Nanobody recognition of a multiubiquitin from Bradyrhizobium erythrophlei

A tryptophan, the largest side chain in the site, lies on a strand at one side of the surface that this nanobody covers. The site continues across a short helix bearing glutamates and into a loop rich in glycine and proline. The target is multiubiquitin from Bradyrhizobium erythrophlei, possibly a single domain of the protein. All structures and binding effects described here are computed, and only experiment could confirm them.

Target sequence: MEHLNHENDHGGERREFTIKIAVNGVADEWHHHRITYEEVVALAFPTGPTGGDVRYSVSWTKPDGQEGSLRPGHSIDVVKDMEFDVRNTDKS

Starting nanobody: QVQLVESGGGLVQAGGSLRLSCAASGSISNIISMGWYRQAPGKQRELVAVITIVGRTKYADSVEGRSTISSDNAKNTVYLQLSSLKPEDTAVYYCNAYQFYSIDSGELVGYWGQGTQVTVSS

Folding the sequences together gives this model.
């Protein structure tokens, strides 16, 4: 557990760094240049799954039409209006 | 494997306050959320509060304004401060955590503590 409380921690002064994004179609804001797979899932599902173990896939789309996936343990640069799609990949 | 241990429960008079603690131990990397649920006899377990790695918190309506969830990441511990307690808050309070089991699998696994009793007398 690295930390459970997100802060604007870029030195002794508050930084005005906010990037508009969307996660599963819901507008949100991000305050860092990068985002991890784990952070995207936390934005999408803040109360966790109901019932059993769950697997997630994360895909992303940038405004210029670039798209791809974000794998567990990896991070990606965040740009304005980037969209993330987090899906529960079913298991029995 | 993650082990969760709750403490801080007990008997308290209505209008009083309690602080519950949940310490996580074991293989605790990649925990993305911790929270509290409660279960009164004959009722379903219900969410009380959750905090995530992105600093977001969520509270059940029944405790909003009377509870605060917080974390001490150095101690791998989350706290639930309950105030203005009512007899209907009497329940066993369970700590819960979700972890990505393997750094590259994408599998999210949930863990539960054994619970701590909170009893609010009138």
């Amino acid at each position: 557990m690295e930390h459970l409380n997100h802060e604007n921690d870029h030195g002794g002064e508050r930084r005005e760094f906010t990037i508009k994004i969307a996660v599963n179609g819901v507008a949100d804001e991000w305050h860092h240049h990068r985002i991890t797979y784990e952070e995207v899932v936390a934005l999408a599902f803040p109360t966790g799954p109901t019932g059993g173990d769950v697997r997630y896939s994360v895909s992303w789309t940038k405004p210029d039409g670039q798209e791809g996936s974000l794998r567990p343990g990896h991070s990606i640069d965040v740009v304005k209006d980037m969209e993330f799609d987090v899906r529960n990949t079913d298991k029995s | 494997q993650v082990q969760l241990v709750e403490s801080g429960g007990g008997l308290v008079q209505a209008g009083g306050s309690l602080r519950l603690s949940c310490a996580a131990s074991g293989s605790i990397s990649n925990i993305i959320s911790m929270g509290w649920y409660r279960q009164a006899p004959g009722k379903q377990r219900e969410l009380v509060a959750v905090i995530t790695i992105v600093g977001r918190t969520k509270y059940a309506d029944s405790v909003e304004g009377r509870s605060t969830i917080s974390s001490d990441n150095a101690k791998n511990t989350v706290y639930l401060q309950l105030s203005s307690l009512k007899p209907e808050d009497t329940a066993v309070y369970y700590c819960n955590a979700y972890q990505f089991y393997s750094i590259d699998s994408g599998e999210l696994v949930g863990y539960w503590g054994q619970g701590t009793q909170v009893t609010v007398s009138s």

Residues are numbered sequentially along each chain, without an antibody numbering scheme. In the starting model, the binder's CDR2 meets target W30 and the helix spanning Y37 to L43. CDR3 reaches from that helix along the loop leading to target Y56, while CDR1 touches the helix and the target's N terminus. Every substitution is made in the binder, and each trial is built on and compared with the best design so far.

1. With Y98Q+E107F, predicted binding is stronger. In CDR3, Y98 packed against target G48 and P49; glutamine gives up that packing but keeps the hydrogen bond to the P49 backbone. E107 formed a salt bridge with target R55 but also lay near the like charge of D53. Phenylalanine rests against D53, V54 and R55, plausibly exchanging mixed electrostatics for broad surface contact. Both substitutions are carried forward, their separate contributions unknown.

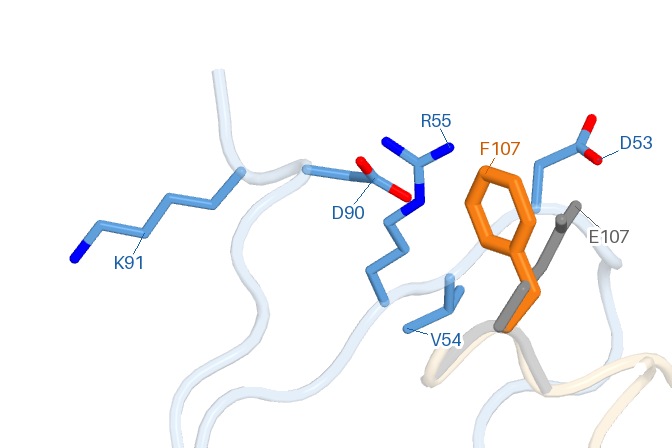
E107F beside target D53, V54 and R55, with the old side chain gray, the new one orange and target residues blue. In every panel, a dashed line is a polar contact in that particular model; the text follows the consensus of the predictions, so the two can differ.

2. I28T+S29K+Y101P scores above the best design so far. In CDR1, position 28 loses its backbone hydrogen bond to target M1, and none of the new residues makes steady contact with the target. The contacts therefore leave the gain unexplained, although proline at 101 might stiffen CDR3. All three substitutions are kept.

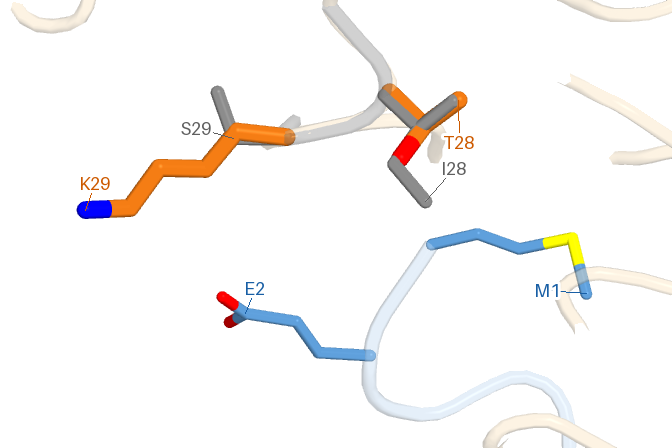
I28T and S29K with target M1 and E2.

3. R56T+S105G+G106T weakens the modelled interaction. R56 in CDR2 made a salt bridge with target D28 and a hydrogen bond to the E29 backbone; the short, neutral threonine makes neither. In CDR3, position 105 still only grazes target P72, while the backbone hydrogen bonds from G106 to target Y56 and from I103 to target G73 disappear. Losses in either loop could be responsible, and the set is discarded.

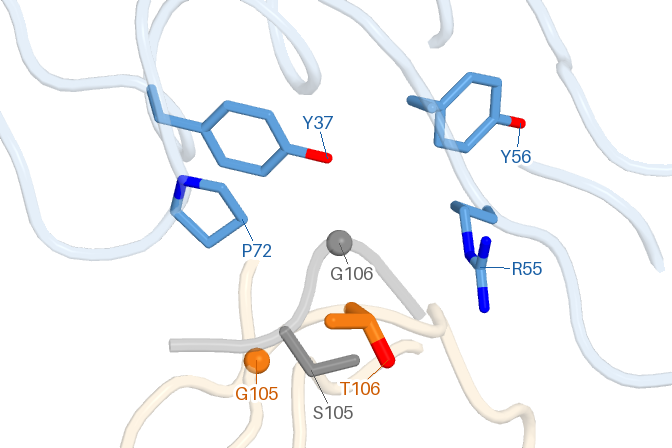
G106T and S105G near target R55, Y56 and P72.

4. Predicted binding is reduced by N30K+S33K+S105A. In CDR1, K30 gains a salt bridge with target E38, and K33 hydrogen-bonds to the backbone of target F45 and G48, where the old residues made little or no contact. A105 in CDR3 remains peripheral. The added contacts do not account for the result, though fixing flexible lysines in place and stripping away their water can cost more than they return. None is retained.

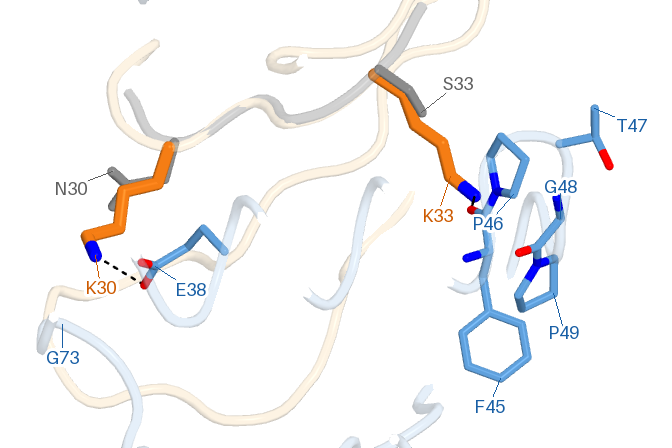
S33K and N30K with target E38, F45 and G48.

5. N30Y+T57S+L108V scores below the best design so far and is dropped. L108 in CDR3 packed against target P49 and Y56. The shorter valine keeps Y56 and the backbone hydrogen bond to target V54, but no longer reaches P49. Y30 finds target E2, position 57 stays out of contact, and binder I32 loses target E38. Reduced packing may outweigh the new contacts near the target's N terminus.

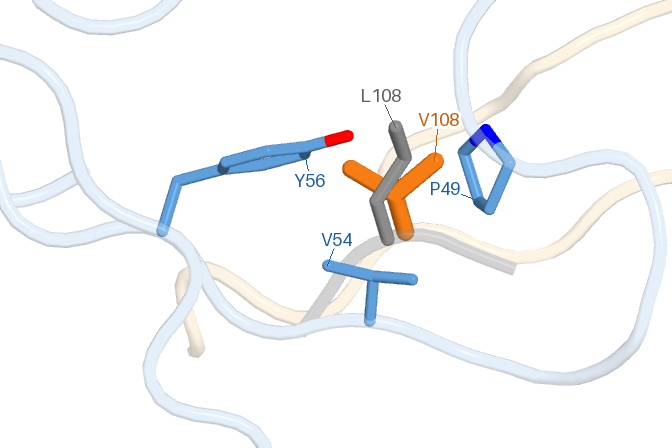
L108V against target P49, V54 and Y56.

6. For G55E+F100Y+G106A, predicted binding is much weaker. Tyrosine preserves the packing of CDR3 residue F100 on target Y37, E38 and V41 and adds a hydrogen bond to Y37. A106 packs on target R55 but loses glycine's backbone bond to Y56, suggesting that even a methyl group disturbs this pairing. E55 in CDR2 has no steady partner. The set is rejected without any one substitution being singled out.

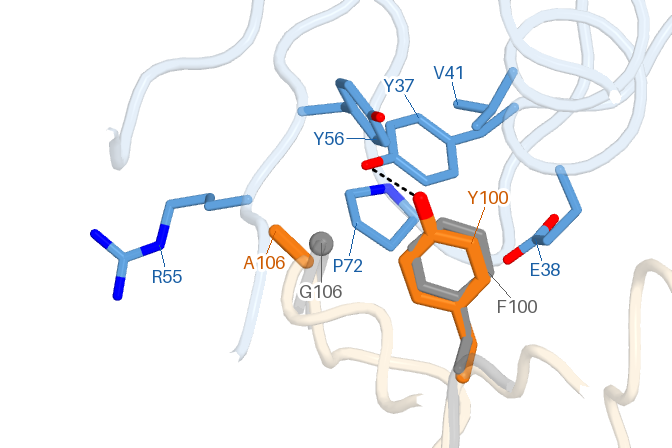
F100Y and G106A among target Y37, E38, V41, R55 and Y56.

7. T52L+Q98A+L108A is predicted to destabilize the complex greatly, and is not kept. Alanine at 98 cannot make glutamine's hydrogen bond to the target P49 backbone, and hardly reaches the loop. A108 keeps leucine's partners with a much smaller side chain. L52 in CDR2 still meets target P46, while neighboring I53 loses target A42. Trimming both CDR3 side chains probably leaves the target loop poorly supported.

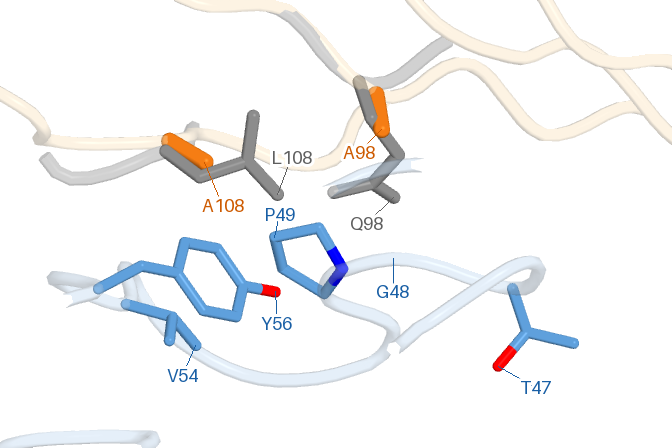
L108A and Q98A beside target G48, P49, V54 and Y56.

8. The modelled interaction gets weaker with I32V+R56I. Isoleucine at 56 packs on target L43, but gives up arginine's bonds to D28 and E29. In CDR1, shortening I32 to valine preserves contact with target E38 and loses A42. Nonpolar contact seems a poor replacement for the charge pair, although the change at 32 may share the cost. Both are discarded.

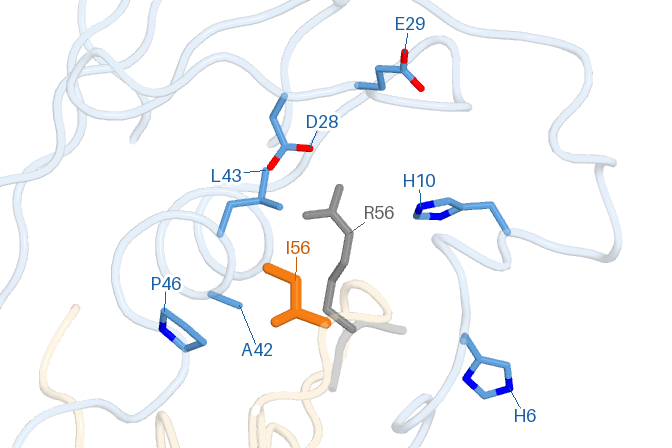
R56I with target D28, E29 and L43.

9. T28N+S33G+F100M lowers predicted binding and is set aside. Methionine at 100 still meets target Y37 and E38 but misses V41, suggesting that a flexible chain covers the helix less well than a flat ring. The new CDR1 residues make little or no contact, and binder T52 shifts from target P46 to F45.

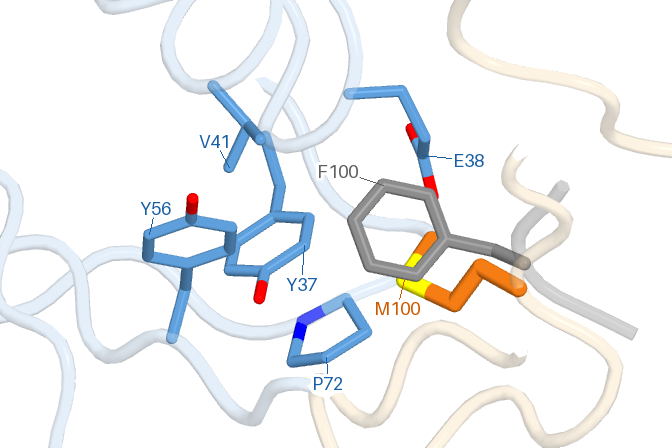
F100M beside target Y37, E38 and V41.

10. I53S+F107G+V109Y scores far below the best design so far. I53 in CDR2 lay across target E38, E39 and A42, whereas serine only brushes A42. Glycine at 107 similarly gives up the ring's packing on target D53, V54 and R55, and binder G106 loses its bond to target Y56. A new hydrogen bond from Y109 to target D53 apparently cannot offset the removal of so much nonpolar surface. The set is dropped.

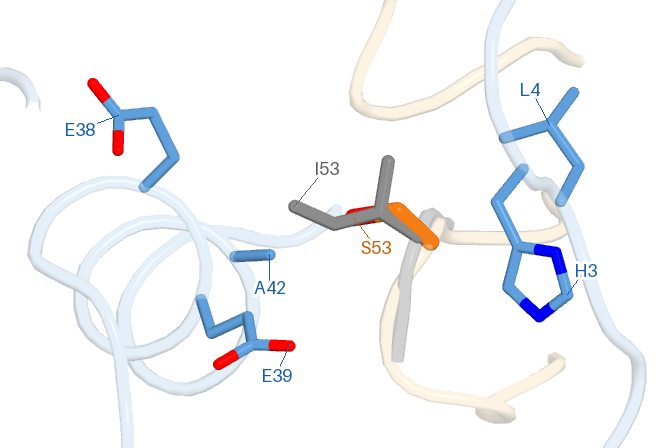
I53S facing target E38, E39 and A42.

11. Predicted binding is weaker with I31L+R56S+D104E. Serine at 56 has no steady target contact, so the bonds to D28 and E29 are again lost. The other changes are conservative, with L31 out of contact and E104 grazing target P72. Removing arginine is the likeliest cause, though binder I53 and I103 also lose contacts. Nothing is carried forward.

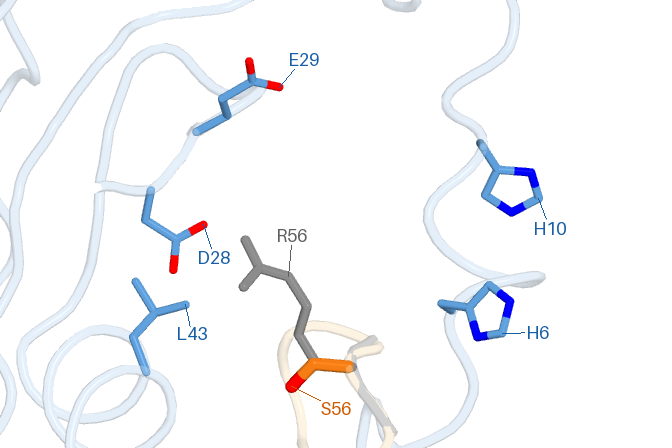
R56S near target D28, E29 and L43.

12. F100Y+I103F is predicted to destabilize the complex. Y100 again hydrogen-bonds to target Y37, this time losing contact with V41. F103 packs on target G73 in place of isoleucine's backbone hydrogen bond, and binder G106 loses its bond to target Y56. The bulkier residues may pull CDR3 out of register, and the pair is rejected.

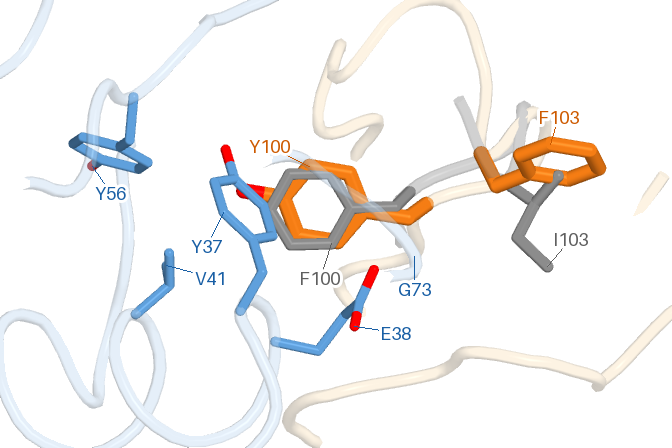
F100Y and I103F with target Y37, E38, V41 and G73.

13. With R56Y+V109K, the modelled interaction gets weaker. Tyrosine at binder position 56 packs on target P46 instead of bonding to D28 and E29. In CDR3, K109 turns valine's packing on target D53 into a salt bridge. Salt bridges appear not to be interchangeable here, since gaining this one does not rescue a design lacking arginine's. Neither substitution is kept.

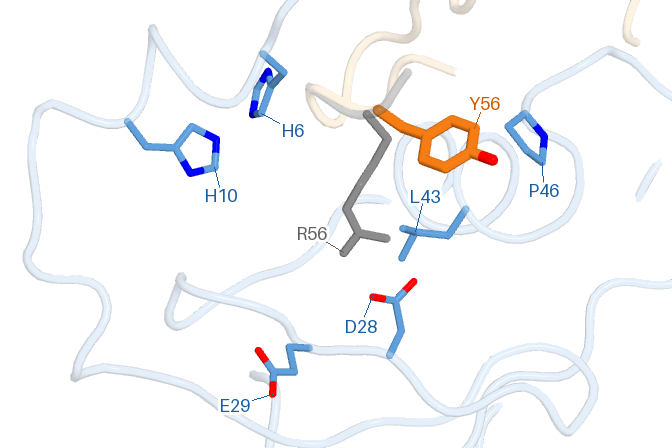
R56Y with target D28, E29 and P46.

14. G55L+S105W scores below the best design so far. Like the glycine it replaces, L55 in CDR2 makes no steady contact. Position 105, previously just brushing target P72, gains a backbone hydrogen bond to target R55, while binder I103 loses its bond to G73. Neither large side chain finds firm packing, which may be why the added bulk brings no benefit. Both are dropped.

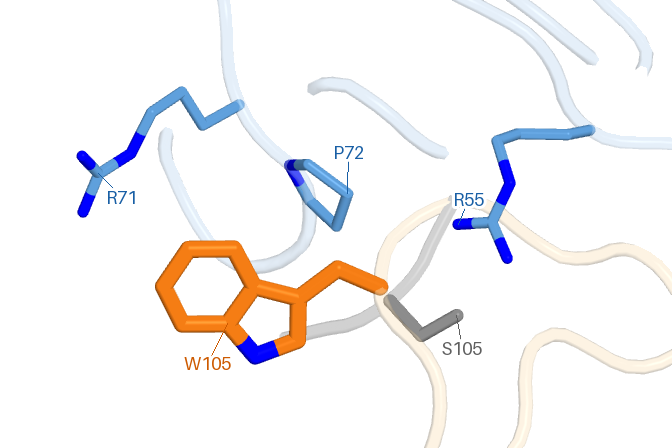
S105W near target R55 and P72.

15. M34L+G55S+S102G improves predicted binding. These positions, one in each CDR, lack steady target contact both before and after. Elsewhere, binder Q98 now packs on target T47 and T50 and hydrogen-bonds to the G48 backbone, while I103 loses its bond to G73. The benefit is probably indirect, perhaps from a better seating of CDR3 on the target loop. All three are carried forward.

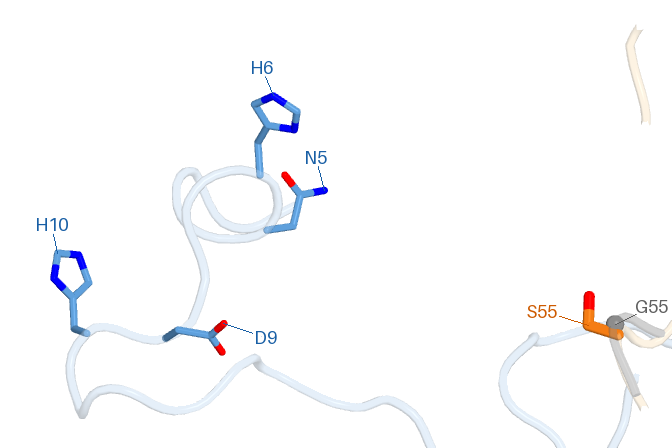
G55S with target N5, H6, D9 and H10.

16. Predicted binding is far weaker with F107I+L108Y. F107 covered target G52 through R55, but isoleucine reaches only D53 and R55. Tyrosine at 108 gains packing on target V41 and V54, yet loses leucine's contact with T50 and its backbone bond to G51. Binder Q98 also slips from target T47. Side-chain shape seems to matter here beyond hydrophobicity, and the pair is discarded.

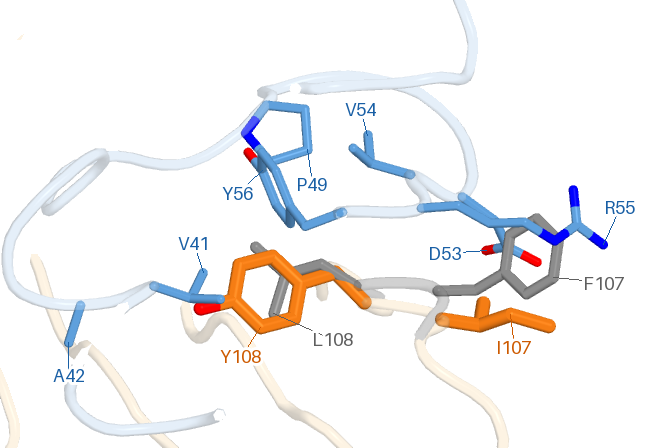
L108Y and F107I against target V41, D53, V54, R55 and Y56.

17. S33G+D104T greatly weakens the modelled interaction and is rejected. S33 only grazed target P46, and glycine makes no steady contact; position 104 stays at the fringe of target P72. Such small direct changes do not explain the size of the loss. Binder V50 and Q98 both lose target T47, and Q98 switches its hydrogen bond from G48 to P49, which suggests an indirect effect on loop positioning.

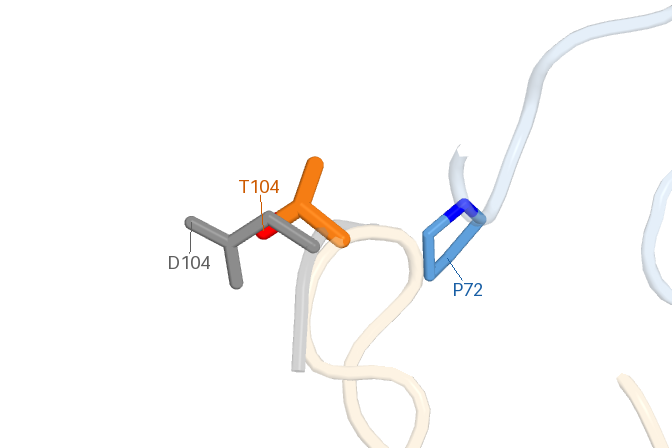
D104T beside target P72.

18. For S55G+F107G, predicted binding is sharply reduced. Position 55 returns to glycine and remains out of contact. Without its ring, residue 107 only skims target D53 through R55. The pose shifts, binder I32 loses target A42, and Q98 loses its hold on T47 and G48. Together with trials 10 and 16, this points to F107 as an anchor, although it is never changed alone. The pair is not kept.

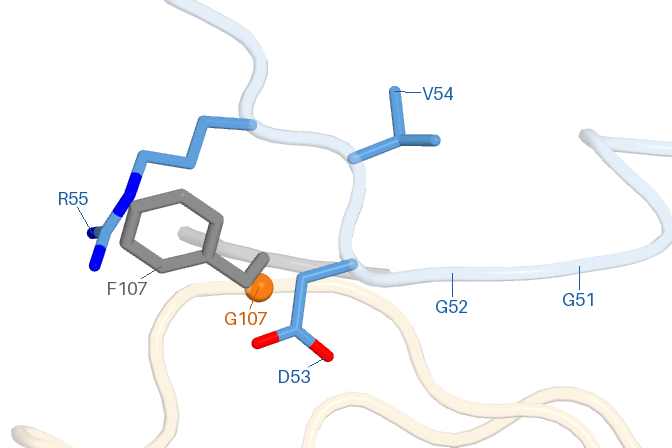
F107G along target G52, D53, V54 and R55.

19. I32P+S33T+F100L scores far below the best design so far and is dropped. I32 had packed on target E38 and A42, and F100 on Y37, E38, V41 and Y56, with S33 at the margin. The variant has no reliable modelled placement, so its contacts cannot be described. Proline may distort CDR1 while leucine removes a ring from the same target helix.

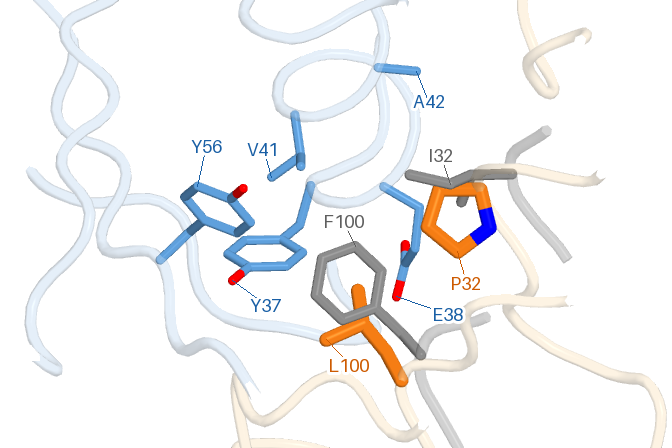
F100L and I32P with target Y37, E38, V41, A42 and Y56.

The best design overall is that of trial 15, carrying I28T+S29K+M34L+G55S+Y98Q+Y101P+S102G+E107F. Its predicted binding is much stronger than that of the starting nanobody, and its interface is modelled with confidence.

Final nanobody: QVQLVESGGGLVQAGGSLRLSCAASGSTKNIISLGWYRQAPGKQRELVAVITIVSRTKYADSVEGRSTISSDNAKNTVYLQLSSLKPEDTAVYYCNAQQFPGIDSGFLVGYWGQGTQVTVSS

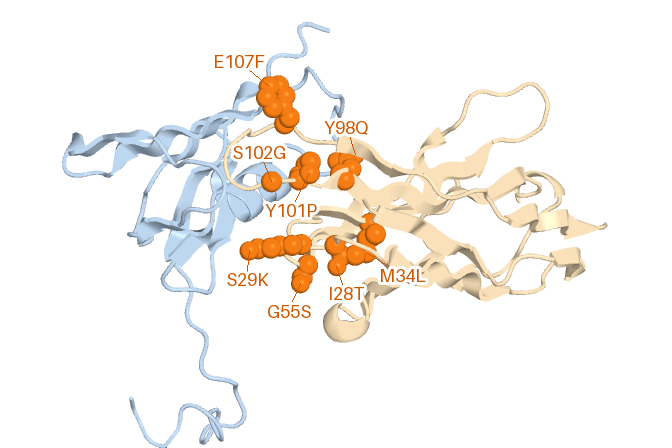
The final complex, with the target pale blue, the binder pale orange and side chains that differ from the start as orange spheres.

The predictions favor a binder that covers the target helix with nonpolar side chains and pairs with the backbone of the following loop, though grouped substitutions make each positional preference an inference. On the helix, they favor isoleucines at binder positions 32 and 53 against target E38 and A42, and phenylalanine at 100 against Y37 and V41. Binder V54, never varied, meets target W30 and L43. Beside this patch, arginine at 56 is preferred for its reach and charge toward target D28.

Along the loop, the predictions favor glutamine at binder position 98 for a hydrogen bond to the target backbone, glycine at 106 for close pairing with target Y56, phenylalanine at 107 across target G52 to R55, and leucine at 108 against T50 and Y56. They disfavor shrinking these packing residues, replacing R56, giving position 106 a side chain, or putting tyrosine at 100 or 108. Extra hydrogen bonds and salt bridges do not reliably improve predicted binding, and residues with little direct contact, such as S33 and D104, should not be assumed free to change.